# Fitting a helical minibinder to a bacterial β-sheet surface

A flat β-sheet offers a binder little to grip. On this target, a bacterial cytoplasmic protein or one domain of it, the site mixes aliphatic and aromatic side chains with polar and charged neighbours. The problem is to cover the greasy surface without crowding it or stranding polar groups away from water.

Target: MRRVLFLASVVCLAVSAGKAQDPVKVDPKHYKVEFENAQVRVLRITYGPHEKSVMHSHPAAVAIFLTDSHGKFTFPDGKSEVRDSKAGQAQWASGETHLPENLADKPEELILVELKAKPAVAKPAAKKRGT

Starting binder, 89 residues: GEEEEEEEEEEGMSEEEREAMRAVLKGMMYVRKAAKTKNPEKKKEYIAKALAYFKEAASEEGFEKAMRLYEKNDGDPEKAYKEFMKLVQ

Backbone model:
Amino acid sequence: MRRVLFLASVVCLAVSAGKAQDPVKVDPKHYKVEFENAQVRVLRITYGPHEKSVMHSHPAAVAIFLTDSHGKFTFPDGKSEVRDSKAGQAQWASGETHLPENLADKPEELILVELKAKPAVAKPAAKKRGT
Amino acid sequence: GEEEEEEEEEEGMSEEEREAMRAVLKGMMYVRKAAKTKNPEKKKEYIAKALAYFKEAASEEGFEKAMRLYEKNDGDPEKAYKEFMKLVQ
Repeated sequence: MRRVLFLASVVCLAVSAGKAQDPVKVDPKHYKVEFENAQVRVLRITYGPHEKSVMHSHPAAVAIFLTDSHGKFTFPDGKSEVRDSKAGQAQWASGETHLPENLADKPEELILVELKAKPAVAKPAAKKRGT
Repeated sequence: GEEEEEEEEEEGMSEEEREAMRAVLKGMMYVRKAAKTKNPEKKKEYIAKALAYFKEAASEEGFEKAMRLYEKNDGDPEKAYKEFMKLVQ
């Protein structure tokens, strides 16, 4: 029986488990808690120019931008997309696991309202395509 | 859905819900002020006010309903607030 798990060091594996990784724990420099109760956790998120995080997860949330934002979001499958928002905008953010990077030469700052008790009974988007 | 329809029968029914929606929309308006301000001290003040409102509104449903109204009004928190005020008179 060979336990060569090398596991390699798996370190990678531990990082790969980032789906459950809390950004406040794995990237406390960029993610700070403003307040928290049983229903929501509100984070204040700051990135310097060209800074990136590590892979982390969050539930469905409302993102509220204090600055313009020009970010690249990389997902566990290696795909990525660029997202742009304007200071003062708010938008829904699906629950997801991602690695954000500030592509701008300016600091980025936003407030993220994580919704804790979100019902899993969310209506699939399919319903509204009707018309 | 008849699980929560009693509160949905009338817009802005629950007082807690109404207070939370007001606070979220007010907070979003202060975020917009902070975003427009070049004065660093004013920006900090507006951000602090926005966060104070969000703390007052620390309700999942309050944020959800305020966001729906915000989106309905083309992402304009001031228009959303005006519509909200009509709902509660």

All structures and outcomes here are computational predictions, not measurements. Edits are always in the binder, and target residues are labelled as such. Each mutant is built on and compared with the baseline, the best design so far.

## 1. F63L+E64T

In helix 3, F63 rests on target V113 and E64 on target W92. The pair is predicted to be neutral and is not kept. L63 reaches target V62, W92 and L115, while T64 only grazes that tryptophan, so gains and losses may cancel. The backbone hydrogen bond from E60 to target Q39 also disappears.

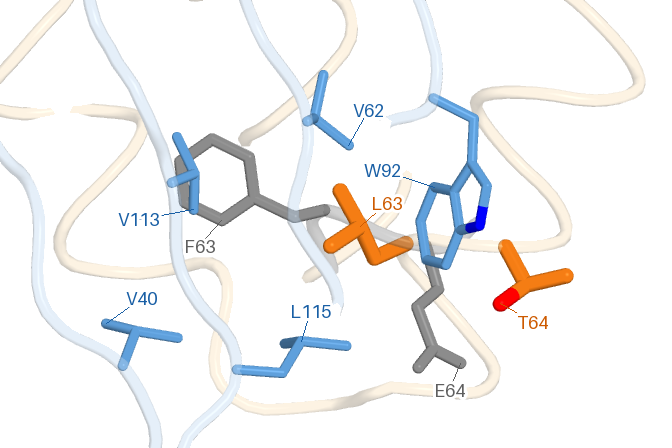
F63L+E64T near target V62, W92, V113 and L115, with old side chains gray, new ones orange and target residues blue. Here and below, any dashes link polar atoms that lie close in one sampled model; some don't hold up in repeat predictions, and the text doesn't count them.

## 2. K43E+E61L+Y70L

K43 and E61 just brush target L66 and Q39, respectively, while Y70 lies against target A90 and hydrogen-bonds to its backbone. The mutant is predicted to bind far worse, with no reliable placement. Leucine cannot make the tyrosine's hydrogen bond, one possible cause.

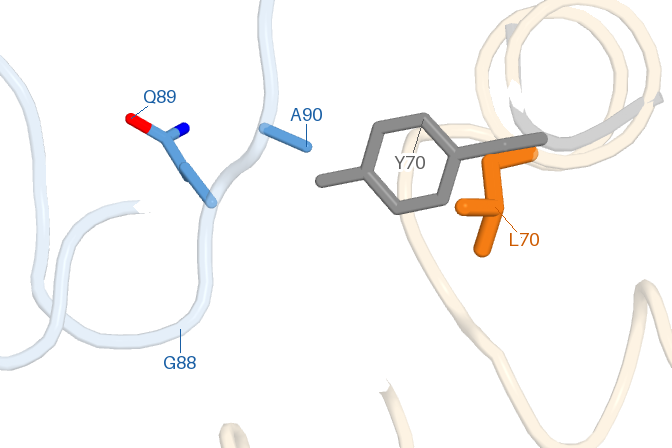
Y70L overlaid on the baseline pose, beside target G88, Q89 and A90.

## 3. V31F+I47L+A58K

V31 in helix 1 contacts target I64 and L66, and I47 in helix 2 shares that leucine. The loop residue A58 touches target F35 and makes a backbone hydrogen bond to target N37. These edits are predicted to be strongly deleterious. The pose is uncertain, but phenylalanine may be too bulky for valine's space.

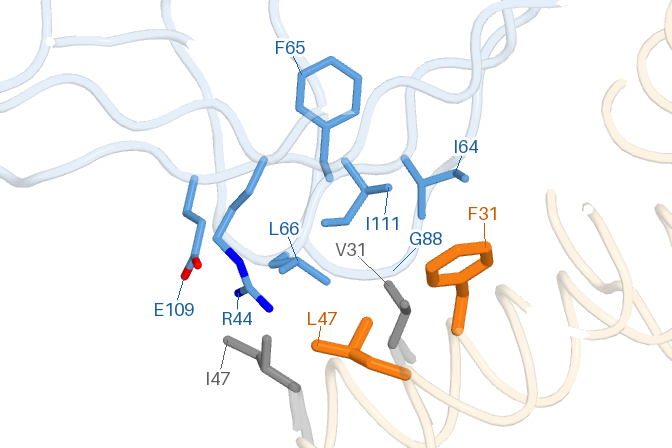
V31F+I47L with target R44, I64, L66 and I111.

## 4. V31I+K55L

V31 sits on target I64 and L66, and K55 in helix 2 leans on target F35. The mutant ranks far worse and has no dependable pose. Either position 31 has little room for even one more carbon, or leucine poorly replaces lysine's long, charged arm, or both.

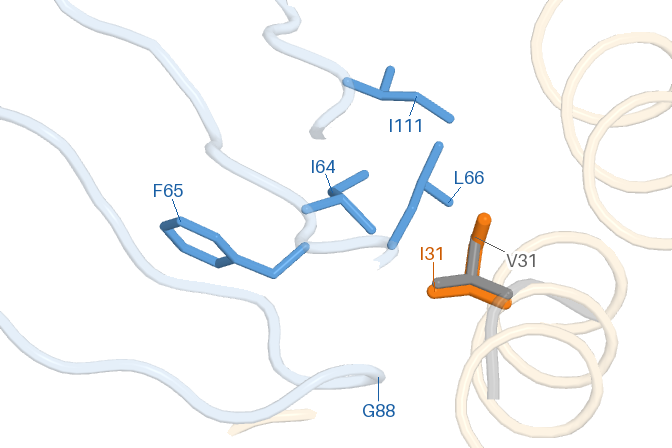
V31I overlaid on the baseline pose, near target I64, F65 and L66.

## 5. F54S+K55R+A58L

All three original residues touch target F35, with F54 also reaching target I64 and A58 bonding to target N37. Predicted binding is much worse, and no clear complex emerges. Serine removes a large nonpolar surface from position 54, which seems the likeliest cost.

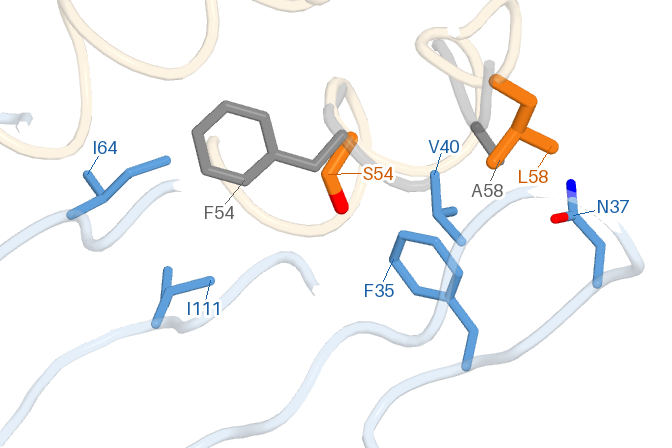
F54S+A58L overlaid on the baseline pose, with target F35, N37 and I64.

## 6. I47A+A58L

I47 covers target L66, and A58 meets target F35 and N37. The combination is predicted to impair binding severely, leaving the placement unresolved. Alanine may expose the target's leucine, while a branched side chain may fit badly in the binder's loop.

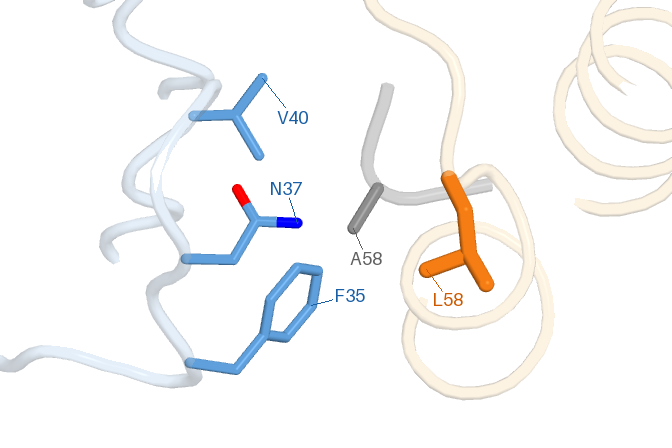
A58L overlaid on the baseline pose, beside target F35, N37 and V40.

## 7. V31F+R32Q+L51A

V31 contacts target I64 and L66, R32 skims target G88, and L51 in helix 2 lies on target E34 and I111. This mutant ranks far below the baseline, without a trustworthy pose. Extra bulk at 31 and lost bulk at 51 could each spoil the fit.

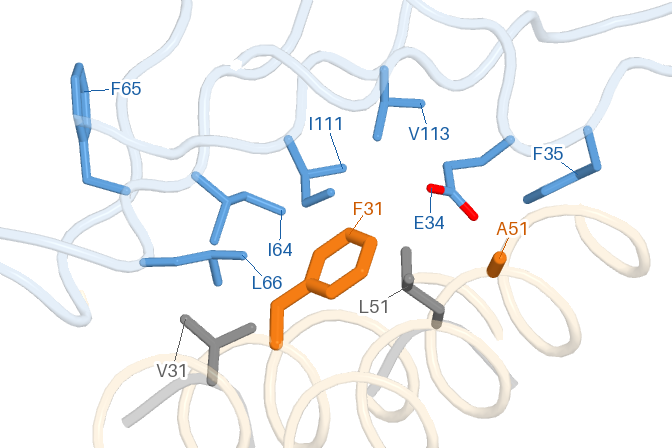
V31F+L51A with target E34, I64, L66 and I111.

## 8. I47F+E60A+Y70F

I47 touches target L66, and Y70 bonds to the backbone of target A90. E60 bonds to target Q39 and rests on target L115 and A117. The edits are predicted to be highly deleterious.

F47 spreads over target R44, L66 and I111, but A60 hardly reaches target L115. F70 stays on the target's alanine without the hydrogen bond, and E64 leaves target W92. The helix 3 losses may outweigh the ring's added coverage.

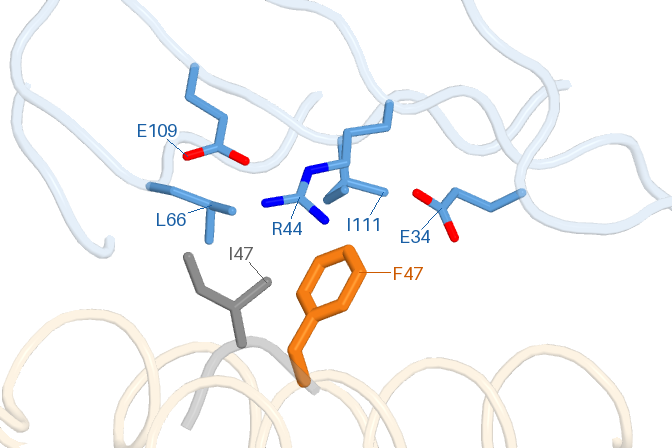
I47F among target R44, L66 and I111.

## 9. K43S+I47N+E64D

I47 rests on target L66, which K43 only grazes, and E64 lies along target W92. The mutant is predicted to bind much worse and cannot be placed with confidence. Asparagine brings a polar amide to a greasy contact, and the shorter aspartate may miss the tryptophan.

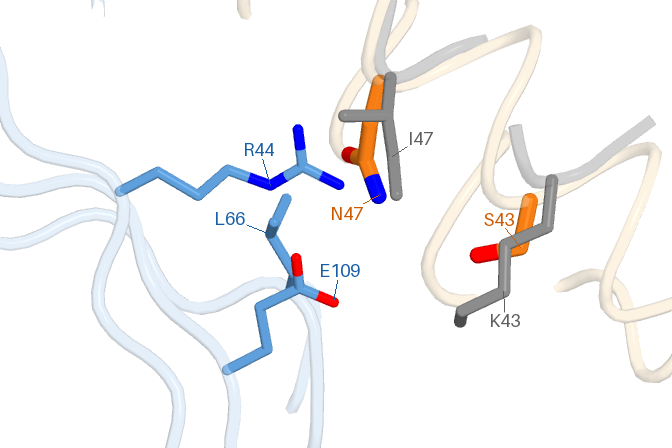
I47N+K43S overlaid on the baseline pose, near target R44, L66 and E109.

## 10. L51A+K55L+Y70F

L51 contacts target E34 and I111, K55 meets target F35, and Y70 bonds to target A90. The ranking is far worse. The binder adopts a different pose, with A51 on target V113, L55 on target Q39 and V40, and F70 on target Q89. The original side chains may together fix its position on the sheet.

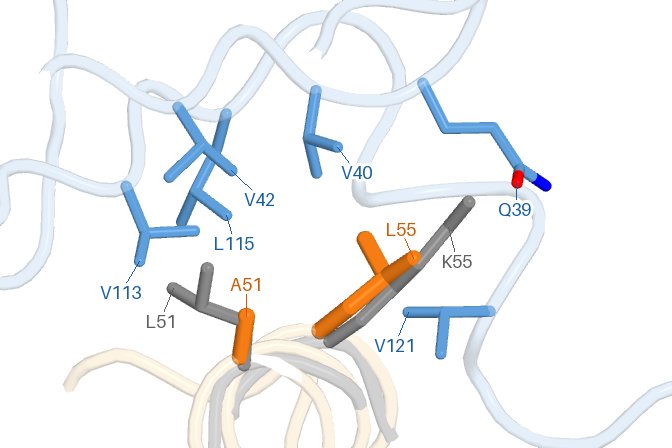
L51A+K55L with the baseline overlaid on the mutant, near target Q39, V40 and V113.

## 11. F54Q+F63V+E64G

F54 covers target F35 and I64, F63 touches target V113, and E64 touches target W92. A large loss of binding is predicted. The pose shifts, putting Q54 on target V113 and V63 on target L115, while G64 scarcely meets the tryptophan. Glutamine probably suits the nonpolar centre poorly, and glycine may weaken helix 3.

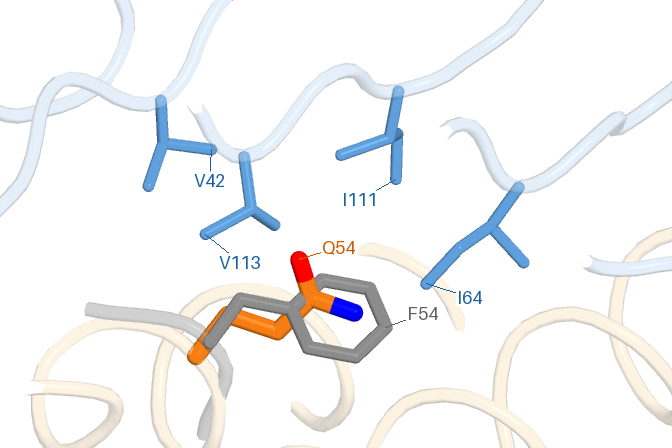
F54Q with the baseline overlaid on the mutant, among target V42, I64, I111 and V113.

## 12. A35R+L51D+E61D

A35 in helix 1 sits against target A87, L51 lies on target E34 and I111, and E61 brushes target Q39. The set is predicted to be very deleterious, with no settled pose. Aspartate could repel the target's glutamate, and arginine may not fit where alanine does.

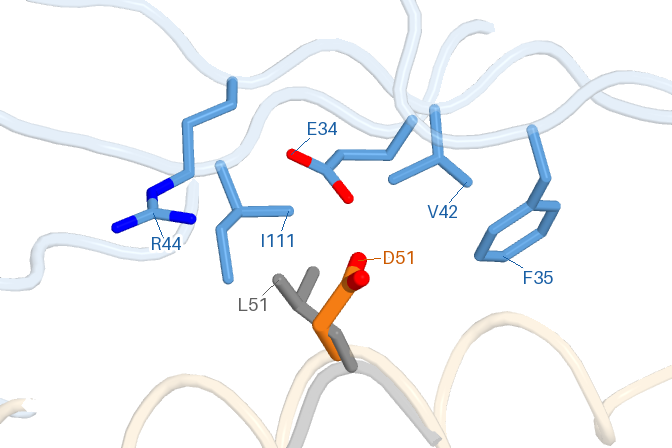
L51D overlaid on the baseline pose, near target E34, R44 and I111.

## 13. R32K+F63W

R32 has slight contact with target G88, and F63 rests on target V113. The pair ranks much worse. K32 finds no lasting partner, while W63 spans target V62, V113 and L115. The pose shifts and E60 loses its bond to target Q39, suggesting that the larger ring displaces the helix.

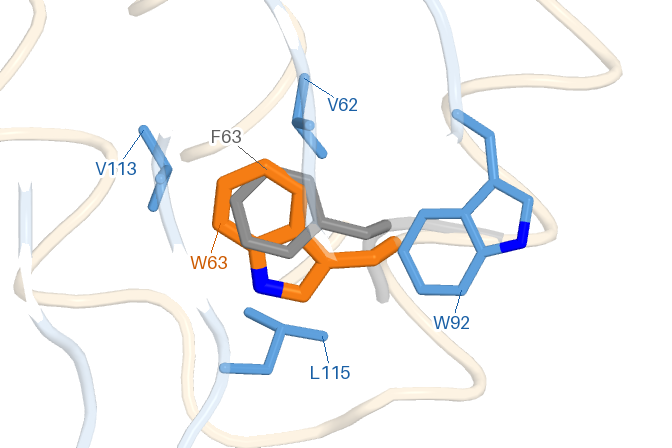
F63W with the baseline overlaid on the mutant, beside target V62, W92, V113 and L115.

## 14. A58K+E60P+F63V

A58 touches target F35 and bonds to target N37. E60 contacts target Q39, L115 and A117, and F63 meets target V113. The edits are predicted to improve binding, and this mutant becomes the baseline.

K58 now lies on target Q39, P60 on target Q39 and L115, and V63 on that same leucine. In helix 1, M28, R32 and A35 gain contacts with target A90, G88 and L66, respectively. Proline may steady the start of helix 3 while the smaller valine lets the binder settle. No edit is isolated, and both A58K and F63V also occur in poorly ranked mutants.

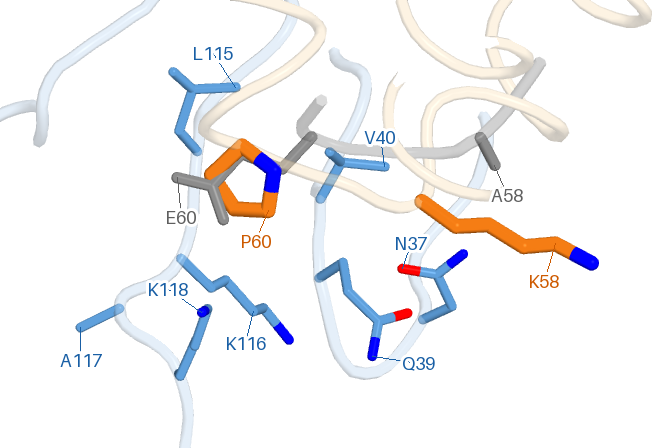
E60P+A58K near target N37, Q39 and L115.

## 15. M28A+I47V+E71L

In this baseline, M28 contacts target A90, I47 contacts target R44 and L66, and E71 only skims target W92. The mutant is predicted to bind far worse, and its pose is unreliable. Shortening two nonpolar side chains may leave gaps at the interface.

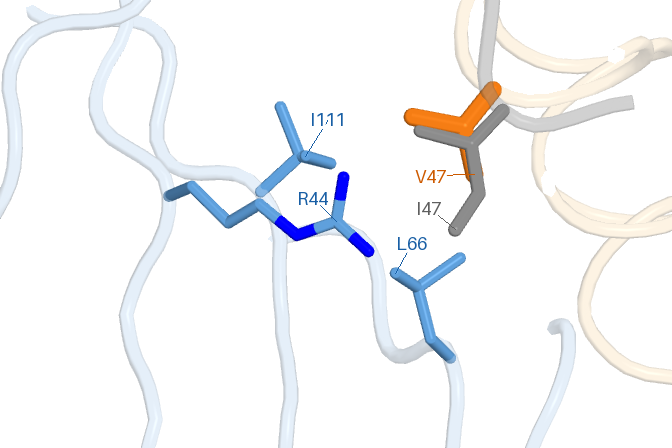
I47V beside target R44, L66 and I111.

## 16. N39D+E56K

Neither N39, in a binder loop, nor E56, in helix 2, has a steady target partner. The edits are predicted to be neutral and are not carried forward. The new residues also stay clear of the target, which probably explains this. A salt bridge from K43 to target E109 disappears, as do the contacts of R32 with target G88 and A35 with target L66, at no evident cost.

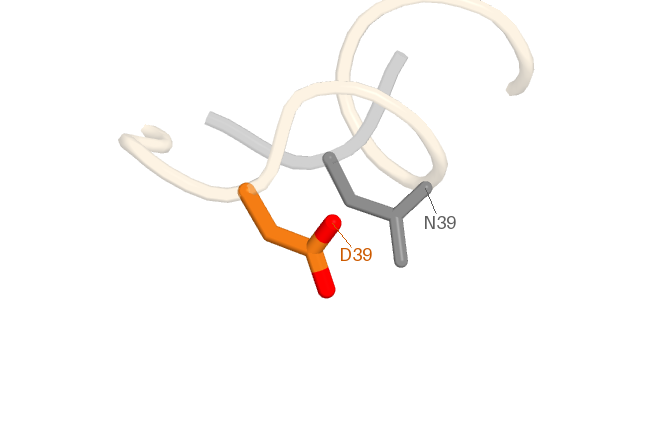
N39D, with no target residue close enough to be drawn.

## 17. F54L+K55R

F54 now contacts target V42, I64, I111 and V113, while K55 leans on target F35. The pair is predicted to be beneficial and is kept.

L54 lies on target F35 and V113, and R55 stays on that phenylalanine. M28 gains target I64 and E64 gains target L115, while K43 loses its salt bridge. Unlike serine or glutamine, leucine keeps position 54 nonpolar, and its smaller size may let the helices seat better. Arginine may also suit the aromatic face, so the credit cannot be divided.

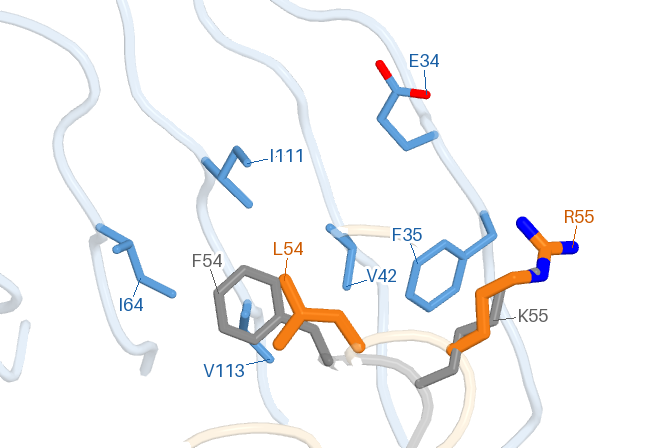
F54L+K55R with target F35, V42, I64 and V113.

## The resulting design

The best design is mutant 17, carrying F54L+K55R+A58K+E60P+F63V. It ranks far better than the start, and its interface is predicted with confidence.

Final binder: GEEEEEEEEEEGMSEEEREAMRAVLKGMMYVRKAAKTKNPEKKKEYIAKALAYLREAKSPEGVEKAMRLYEKNDGDPEKAYKEFMKLVQ

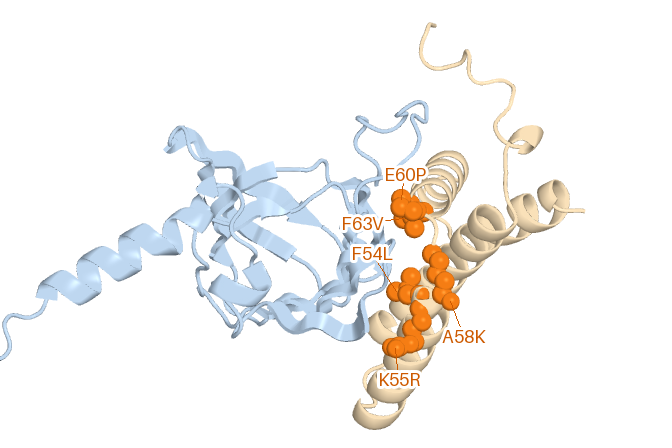
The whole final complex, with the target pale blue, the binder pale orange and side chains that differ from the start as orange spheres.

## What this target wants

The predictions favor modest nonpolar side chains across the sheet. Binder M28, V31, A35 and I47 cover the patch around target I64 and L66. L51 meets target E34, L54 covers target F35 and V113, P60 and V63 sit on target L115, and M67 spans target V62 and A90 through W92.

At the edges, the favored residues combine packing with polar groups: R55 on target F35, E64 on target W92, and Y70 hydrogen-bonded to the backbone of target A90. E61 adds a salt bridge to target K118.

The predictions disfavor larger residues at 31, tryptophan at 63, polar residues at 54, leucine at 55 or 58, and any tested replacement of I47, L51 or Y70. Every mutant combines edits, so these warnings are inferences. Overall, the predictions favor a close fit over bigger side chains that touch more of the target.